The target was a *Shewanella* protein containing an antitoxin Xre/MbcA/ParS-like toxin-binding domain. Its binding site lay mostly on helices, with a mixture of nonpolar and charged side chains, and the binder was a 119-residue nanobody.

Target sequence: MPEIDSNEPRAVSVGIRAVLKILEKWSCDQQQVKALLKLPENYNDLDFEHENFSLEQVERVRCILNIHASLRTLFTNPENVYGFMSMVNHNSPFNGSTPLNFILNDKAYNFQLVIKHLESQLY

Starting nanobody: QWQLVESGGGLVQAGGSLRLSCTASGFTPSNLISGWYRQTAGNEREWVAFIDSPEIIAYADSVKGRFTISRDNAKNTVYLQMNSLKPEDTAVYYCATFDALPGRYIEYWGQGTPVTVSS

The two are predicted to dock like this:
Amino acid sequence: MPEIDSNEPRAVSVGIRAVLKILEKWSCDQQQVKALLKLPENYNDLDFEHENFSLEQVERVRCILNIHASLRTLFTNPENVYGFMSMVNHNSPFNGSTPLNFILNDKAYNFQLVIKHLESQLY
Amino acid sequence: QWQLVESGGGLVQAGGSLRLSCTASGFTPSNLISGWYRQTAGNEREWVAFIDSPEIIAYADSVKGRFTISRDNAKNTVYLQMNSLKPEDTAVYYCATFDALPGRYIEYWGQGTPVTVSS
Repeated sequence: MPEIDSNEPRAVSVGIRAVLKILEKWSCDQQQVKALLKLPENYNDLDFEHENFSLEQVERVRCILNIHASLRTLFTNPENVYGFMSMVNHNSPFNGSTPLNFILNDKAYNFQLVIKHLESQLY
Repeated sequence: QWQLVESGGGLVQAGGSLRLSCTASGFTPSNLISGWYRQTAGNEREWVAFIDSPEIIAYADSVKGRFTISRDNAKNTVYLQMNSLKPEDTAVYYCATFDALPGRYIEYWGQGTPVTVSS
């Protein structure tokens, strides 16, 4: 089994790099990226390998990775995989908003509601 | 019983090419992030590349345009194609798989494959 030492936690840095690319594919602008990940203005200059990310930042990264993984399971074409988050969705919990706007709301719980919605579709 | 095995390392002249492979056994990595790191003696492991999906790939600045990461899901294998190799690319290359499912981050590493680029 893996053993923890001072060089073990690189998954967070890779996770952030992956999320930045995912958000680019969701067509997020810089303000939206900062809001979603609670990142500072200069985030493009951060040394992710040595940055101390907060528990909230790590959780947001994990949630976006899970949403993306679910979208890749549900859809085979890129237009739906990357477009779902910006399409108006009339189903609960979105109720006529986009899933992206739903998670841009400053309620961290909204990420979990999107994850749950997508998990319910995996049939 | 879960395993990552790297292969394809070796000695090559500067300007040459090598293709590294990383094969997973005991699981199917299609929805996990896979990546390559490299390490020289006395230094930290340096990130080289990652792949989440064909559209979600990134590279360290030092290898952009020369290295290509790819995945063959049918073979449970991740590749690193290394072209235009430089002596500075000399390192032990490690494959990693990252599980970021709810609850925790988990890192799994291969044992490493040495690459030597001679001038």

All structures and outcomes here were predictions from modeled complexes, not measurements. Each variant was built on the incumbent, the best design so far, and compared with it. Residues are numbered sequentially along each chain, not by an antibody scheme.

## Position 104

Changing arginine 104 to glutamate in CDR3 left predicted affinity about the same. Both side chains only grazed the target's Arg62, which may explain why reversing the charge mattered so little.

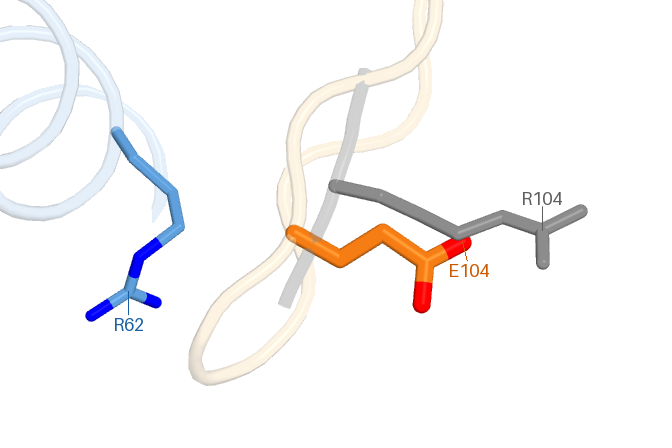
Arginine 104 to glutamate beside target Arg62, with the old side chain gray, the new one orange and the target blue. The close-ups each come from a single predicted structure, whose polar contacts are dashed; a bond that most other predictions lack is treated as absent in the text.

## Positions 103 and 105

Two CDR3 substitutions, glycine 103 to proline and tyrosine 105 to isoleucine, together made no clear difference to predicted affinity. Position 103 hardly engaged the target either way. The tyrosine had rested against the target's Ala11, Val12 and Arg62, while isoleucine kept only Ala11, suggesting that the ring was dispensable.

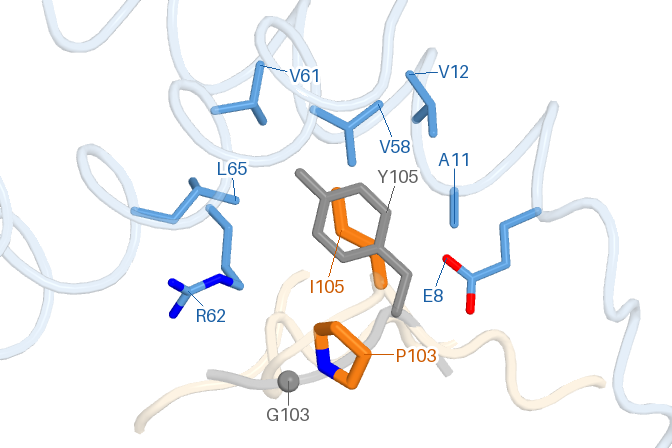
Tyrosine 105 to isoleucine and glycine 103 to proline, with target Ala11, Val12 and Arg62.

## Position 50

With phenylalanine 50 changed to tryptophan in CDR2, predicted affinity fell sharply. The phenylalanine had lain across the target's Val14, Arg17 and Ala18. The larger ring may have been hard to accommodate, but the variant could not be placed reliably on the target, leaving the cause uncertain.

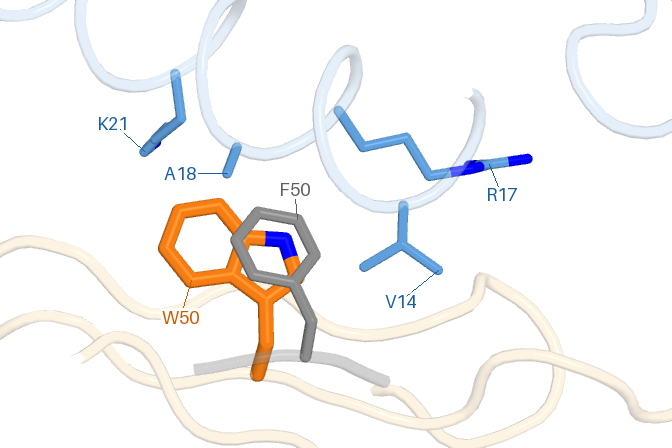
Phenylalanine 50 to tryptophan, with target Val14, Arg17, Ala18 and Lys21.

## Positions 52 and 105

Aspartate 52 to leucine in CDR2, combined with tyrosine 105 to isoleucine, gave a far better predicted binder. The aspartate had hydrogen-bonded to the target's His68, whereas leucine nestled against both His68 and Ile22. The binder's Ile105 touched target Ala11 and Arg62.

Burying a charge is costly, so leucine plausibly suited this partly nonpolar spot better. The earlier neutral variant containing Ile105 also pointed toward position 52, although neither substitution was tested alone. Both were carried forward in the new incumbent.

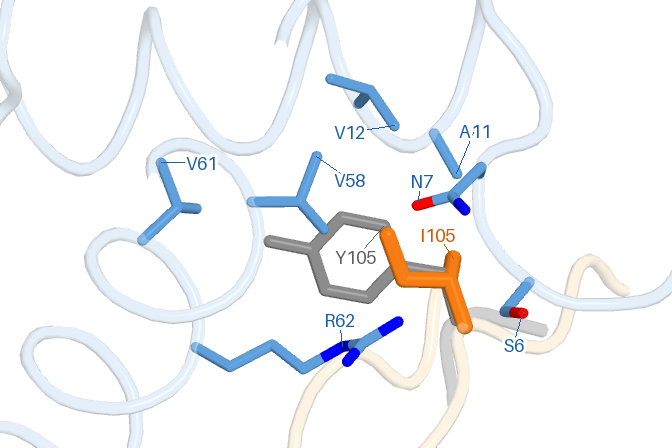
Tyrosine 105 to isoleucine, with target Ala11, Val12 and Arg62.

## Position 29

Predicted affinity held steady when proline 29 was changed to valine in CDR1. Neither residue made lasting contact with the target, and a new hydrogen bond from the binder's Ser30 backbone to target Arg72 brought no evident benefit.

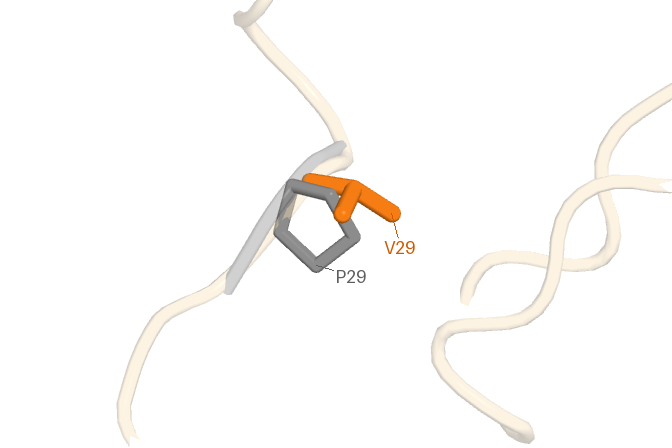
Proline 29 to valine, with no target residue near enough to draw.

## Position 107

Glutamate 107 to threonine in CDR3 left predicted affinity essentially unchanged. The glutamate had sat near the like-charged target Glu8, but also touched target Ala11 and hydrogen-bonded to its backbone. Threonine instead formed a backbone-to-backbone hydrogen bond with target Asp5. Relief from repulsion may have offset the lost contacts.

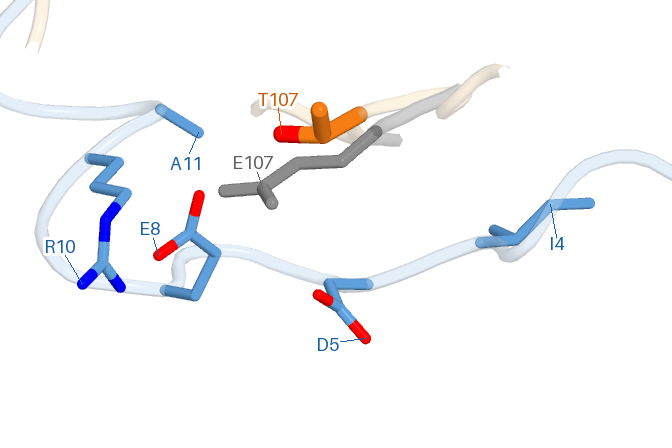
Glutamate 107 to threonine, with target Asp5, Glu8 and Ala11.

## Position 30

Changing serine 30 to methionine in CDR1 lowered predicted affinity. Serine had only brushed the target's Arg72, while methionine hydrogen-bonded to it through the backbone. Elsewhere, the binder's Glu107 lost its hydrogen bond to target Ala11, but the contacts offered no clear explanation.

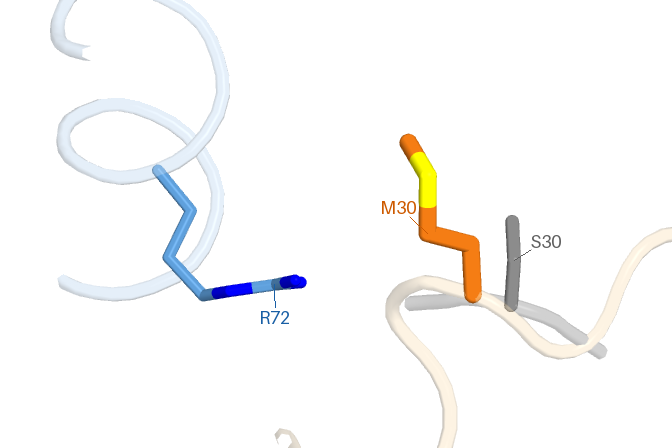
Serine 30 to methionine, with target Arg72.

## Position 33

The variant with isoleucine 33 changed to methionine in CDR1 was expected to be a much weaker binder. Methionine retained contact with the target's Val14, Ala18 and Leu65 and added Gly15, while the binder's Ser53 lost a hydrogen bond to target Tyr82. Touching more residues need not mean fitting better: compact, branched isoleucine probably matched this patch more closely than a long, flexible chain.

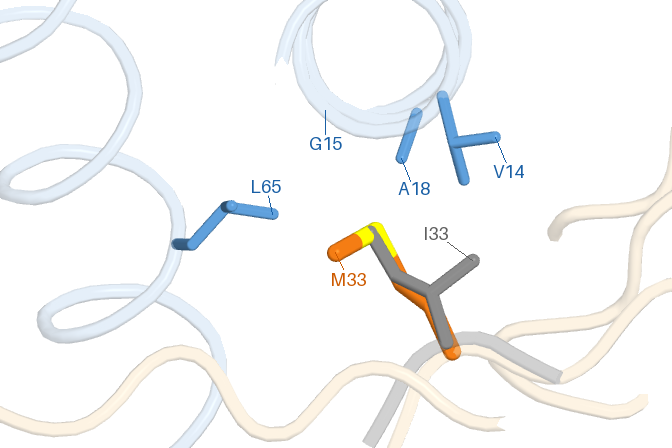
Isoleucine 33 to methionine, with target Val14, Gly15, Ala18 and Leu65.

## Position 107 again

Predicted affinity decreased on changing glutamate 107 to tyrosine. The ring lay against target Glu8 without charge repulsion, but gave up both the packing and the hydrogen bond with target Ala11. Since threonine had shed those without penalty, tyrosine's bulk or its lack of a replacement backbone bond may have mattered.

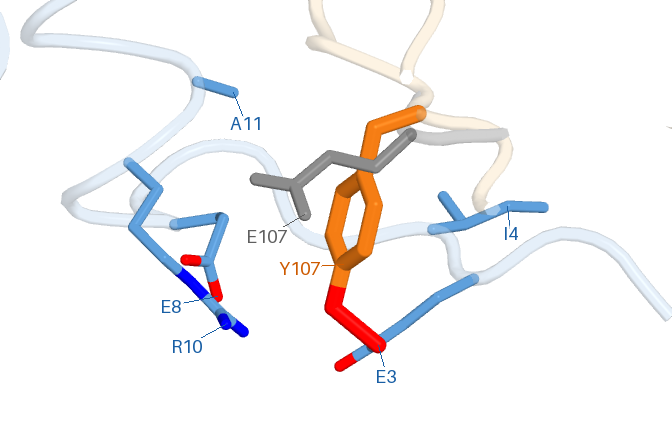
Glutamate 107 to tyrosine, with target Glu8, Arg10 and Ala11.

## Positions 56 and 101

Isoleucine 56 to tryptophan in CDR2, together with leucine 101 to glutamine in CDR3, produced a far poorer predicted binder. The isoleucine had fitted among the target's Lys21, Ile22 and Tyr82, while the leucine scarcely reached target Asn66. No dependable arrangement of the new complex emerged. Crowding by tryptophan was plausible, but the two effects could not be separated.

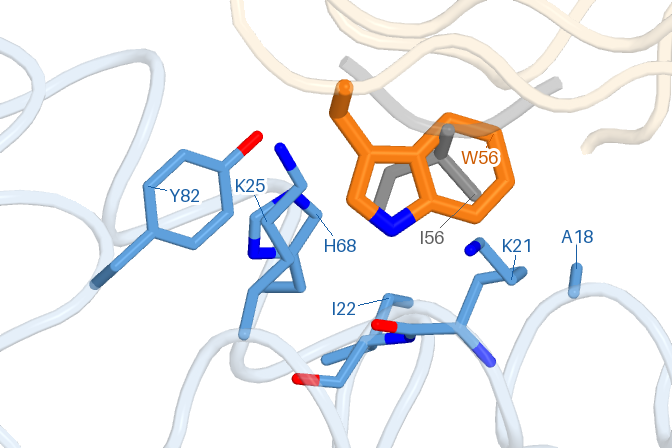
Isoleucine 56 to tryptophan, with target Lys21, Ile22 and Tyr82.

## Position 56

Predicted affinity was much lower with isoleucine 56 changed to asparagine. Asparagine still touched the target's Lys21 and hydrogen-bonded to its Ala18 backbone, but lost contact with its Ile22 and Tyr82. A polar bond apparently could not replace that nonpolar packing.

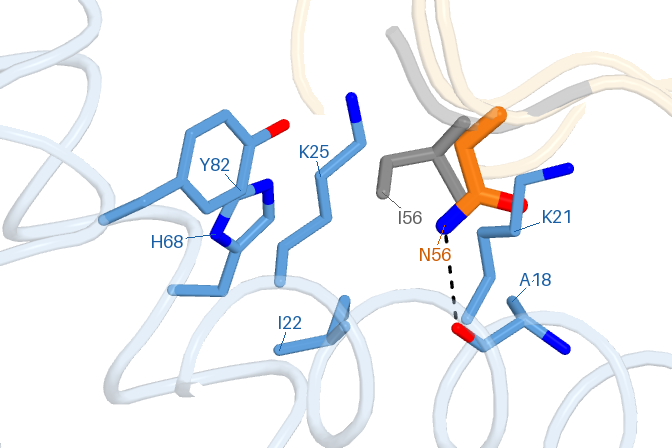
Isoleucine 56 to asparagine, with target Ala18, Lys21, Ile22 and Tyr82.

## Position 50 again

Phenylalanine 50 to tryptophan, now in a binder carrying Leu52 and Ile105, left predicted affinity about level. The new ring kept the target's Arg17 and Ala18 and traded its Val14 for Lys21. The contrast with the earlier result suggested that a better-anchored interface could absorb the larger ring. The incumbent kept phenylalanine.

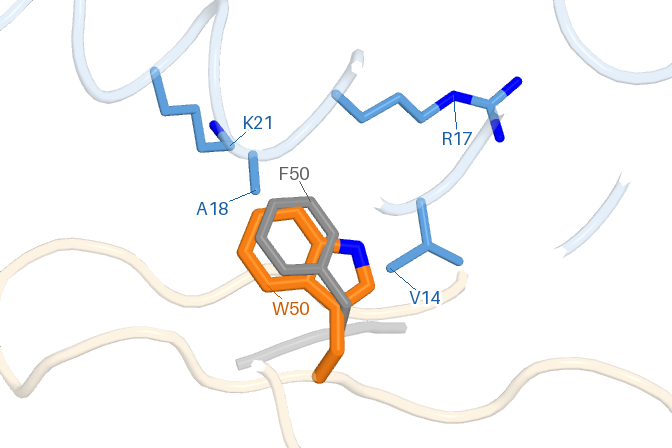
Phenylalanine 50 to tryptophan, beside target Val14, Arg17, Ala18 and Lys21.

## Positions 104 and 107

Pairing arginine 104 to phenylalanine with glutamate 107 to glutamine made a poorer predicted binder. Position 104 touched target Ser6 before and after. Glutamine replaced the repulsion from target Glu8 with a hydrogen bond and stayed against target Ala11, though without the backbone bond. These contacts neither explained the decline nor singled out one substitution.

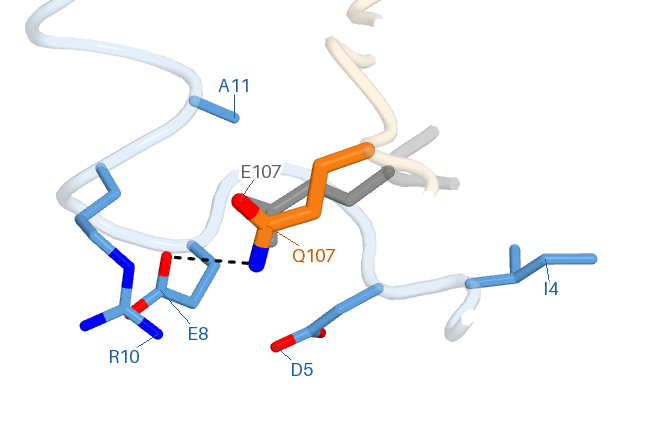
Glutamate 107 to glutamine, with target Glu8 and Ala11.

## Positions 56 and 106

After isoleucine 56 was changed to threonine and CDR3's isoleucine 106 to arginine, predicted affinity fell steeply. Threonine touched the target's Lys21 and hydrogen-bonded to its Tyr82, but no longer reached its Ile22. Position 106 went from marginal contact to none that lasted. The resemblance to the asparagine variant implicated lost packing at 56, though arginine may have contributed.

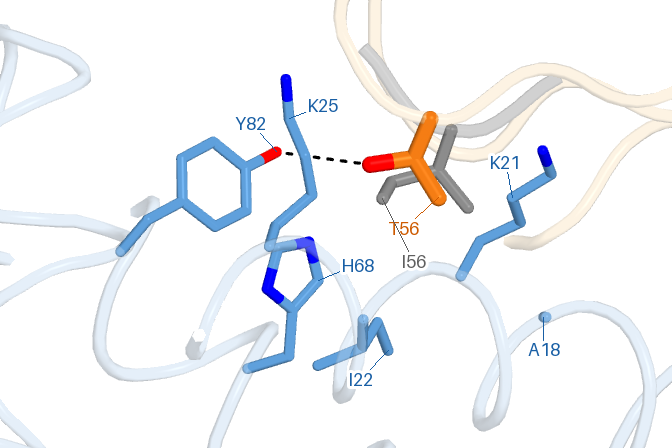
Isoleucine 56 to threonine, with target Lys21, Ile22 and Tyr82.

## Position 100

Changing alanine 100 to phenylalanine in CDR3 increased predicted affinity. Alanine had only skimmed the target's Arg62 and Leu65, whereas the ring settled against both and reached target Gly15 and Val61. It probably filled nonpolar space left open beside the glycine, which has no side chain. This variant became the incumbent.

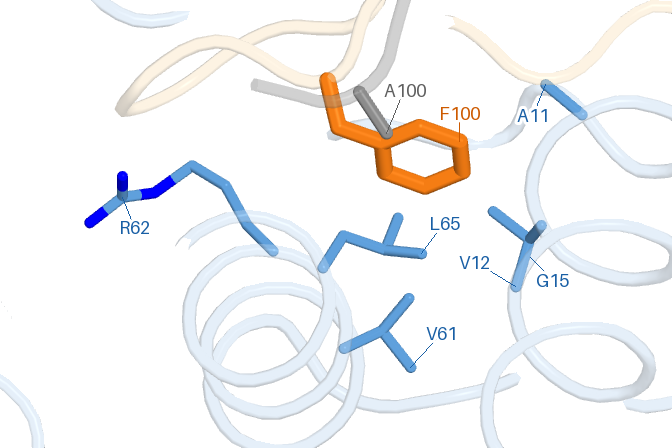
Alanine 100 to phenylalanine, with target Gly15, Val61, Arg62 and Leu65.

## Position 103

Glycine 103 to glutamine in CDR3 had no appreciable effect on predicted affinity. Neither residue engaged the target consistently, and the incumbent kept glycine.

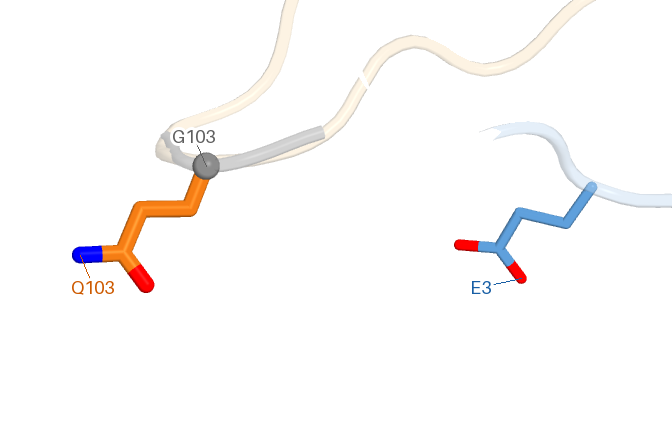
Glycine 103 to glutamine, with target Glu3.

## What the predictions favored

The best design carried aspartate 52 to leucine, alanine 100 to phenylalanine and tyrosine 105 to isoleucine. Its interface was modeled with confidence, and its predicted affinity was far higher than the starting nanobody's.

Best design: QWQLVESGGGLVQAGGSLRLSCTASGFTPSNLISGWYRQTAGNEREWVAFILSPEIIAYADSVKGRFTISRDNAKNTVYLQMNSLKPEDTAVYYCATFDFLPGRIIEYWGQGTPVTVSS

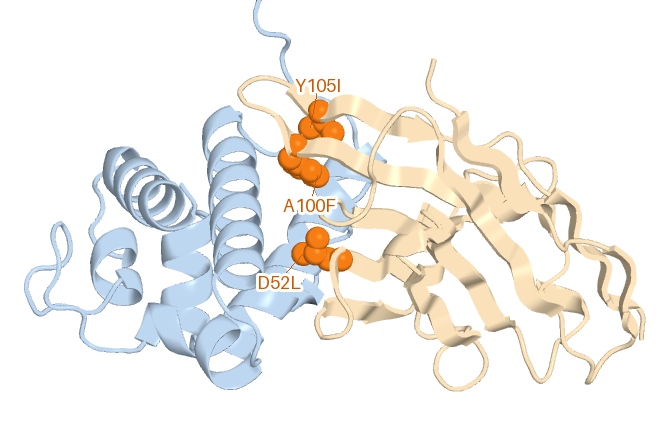
The whole final complex, with the target pale blue, the binder pale orange and side chains that differ from the start as orange spheres.

The predictions favored well-fitted nonpolar side chains against the target's helices. The binder's Leu52 and Ile56 covered the area around target Ile22. Its branched Ile33 and aromatic Phe50, Phe98 and Phe100 covered the surface around target Val14, Gly15, Ala18 and Leu65. Polar contacts accompanied this core, including a salt bridge from binder Glu55 to target Arg72, though that position was never varied.

On the binder, the predictions argued against polar residues at 56, methionine at 30 or 33, and tyrosine at 107, while tryptophan at 50 was tolerated in only one background. Removing the charge at 107 or altering peripheral positions 29, 103 and 104 brought no gain. The favored pattern was leucine at 52, isoleucine at 33 and 56, and an aromatic ring at 100, where the target appeared to have room for it.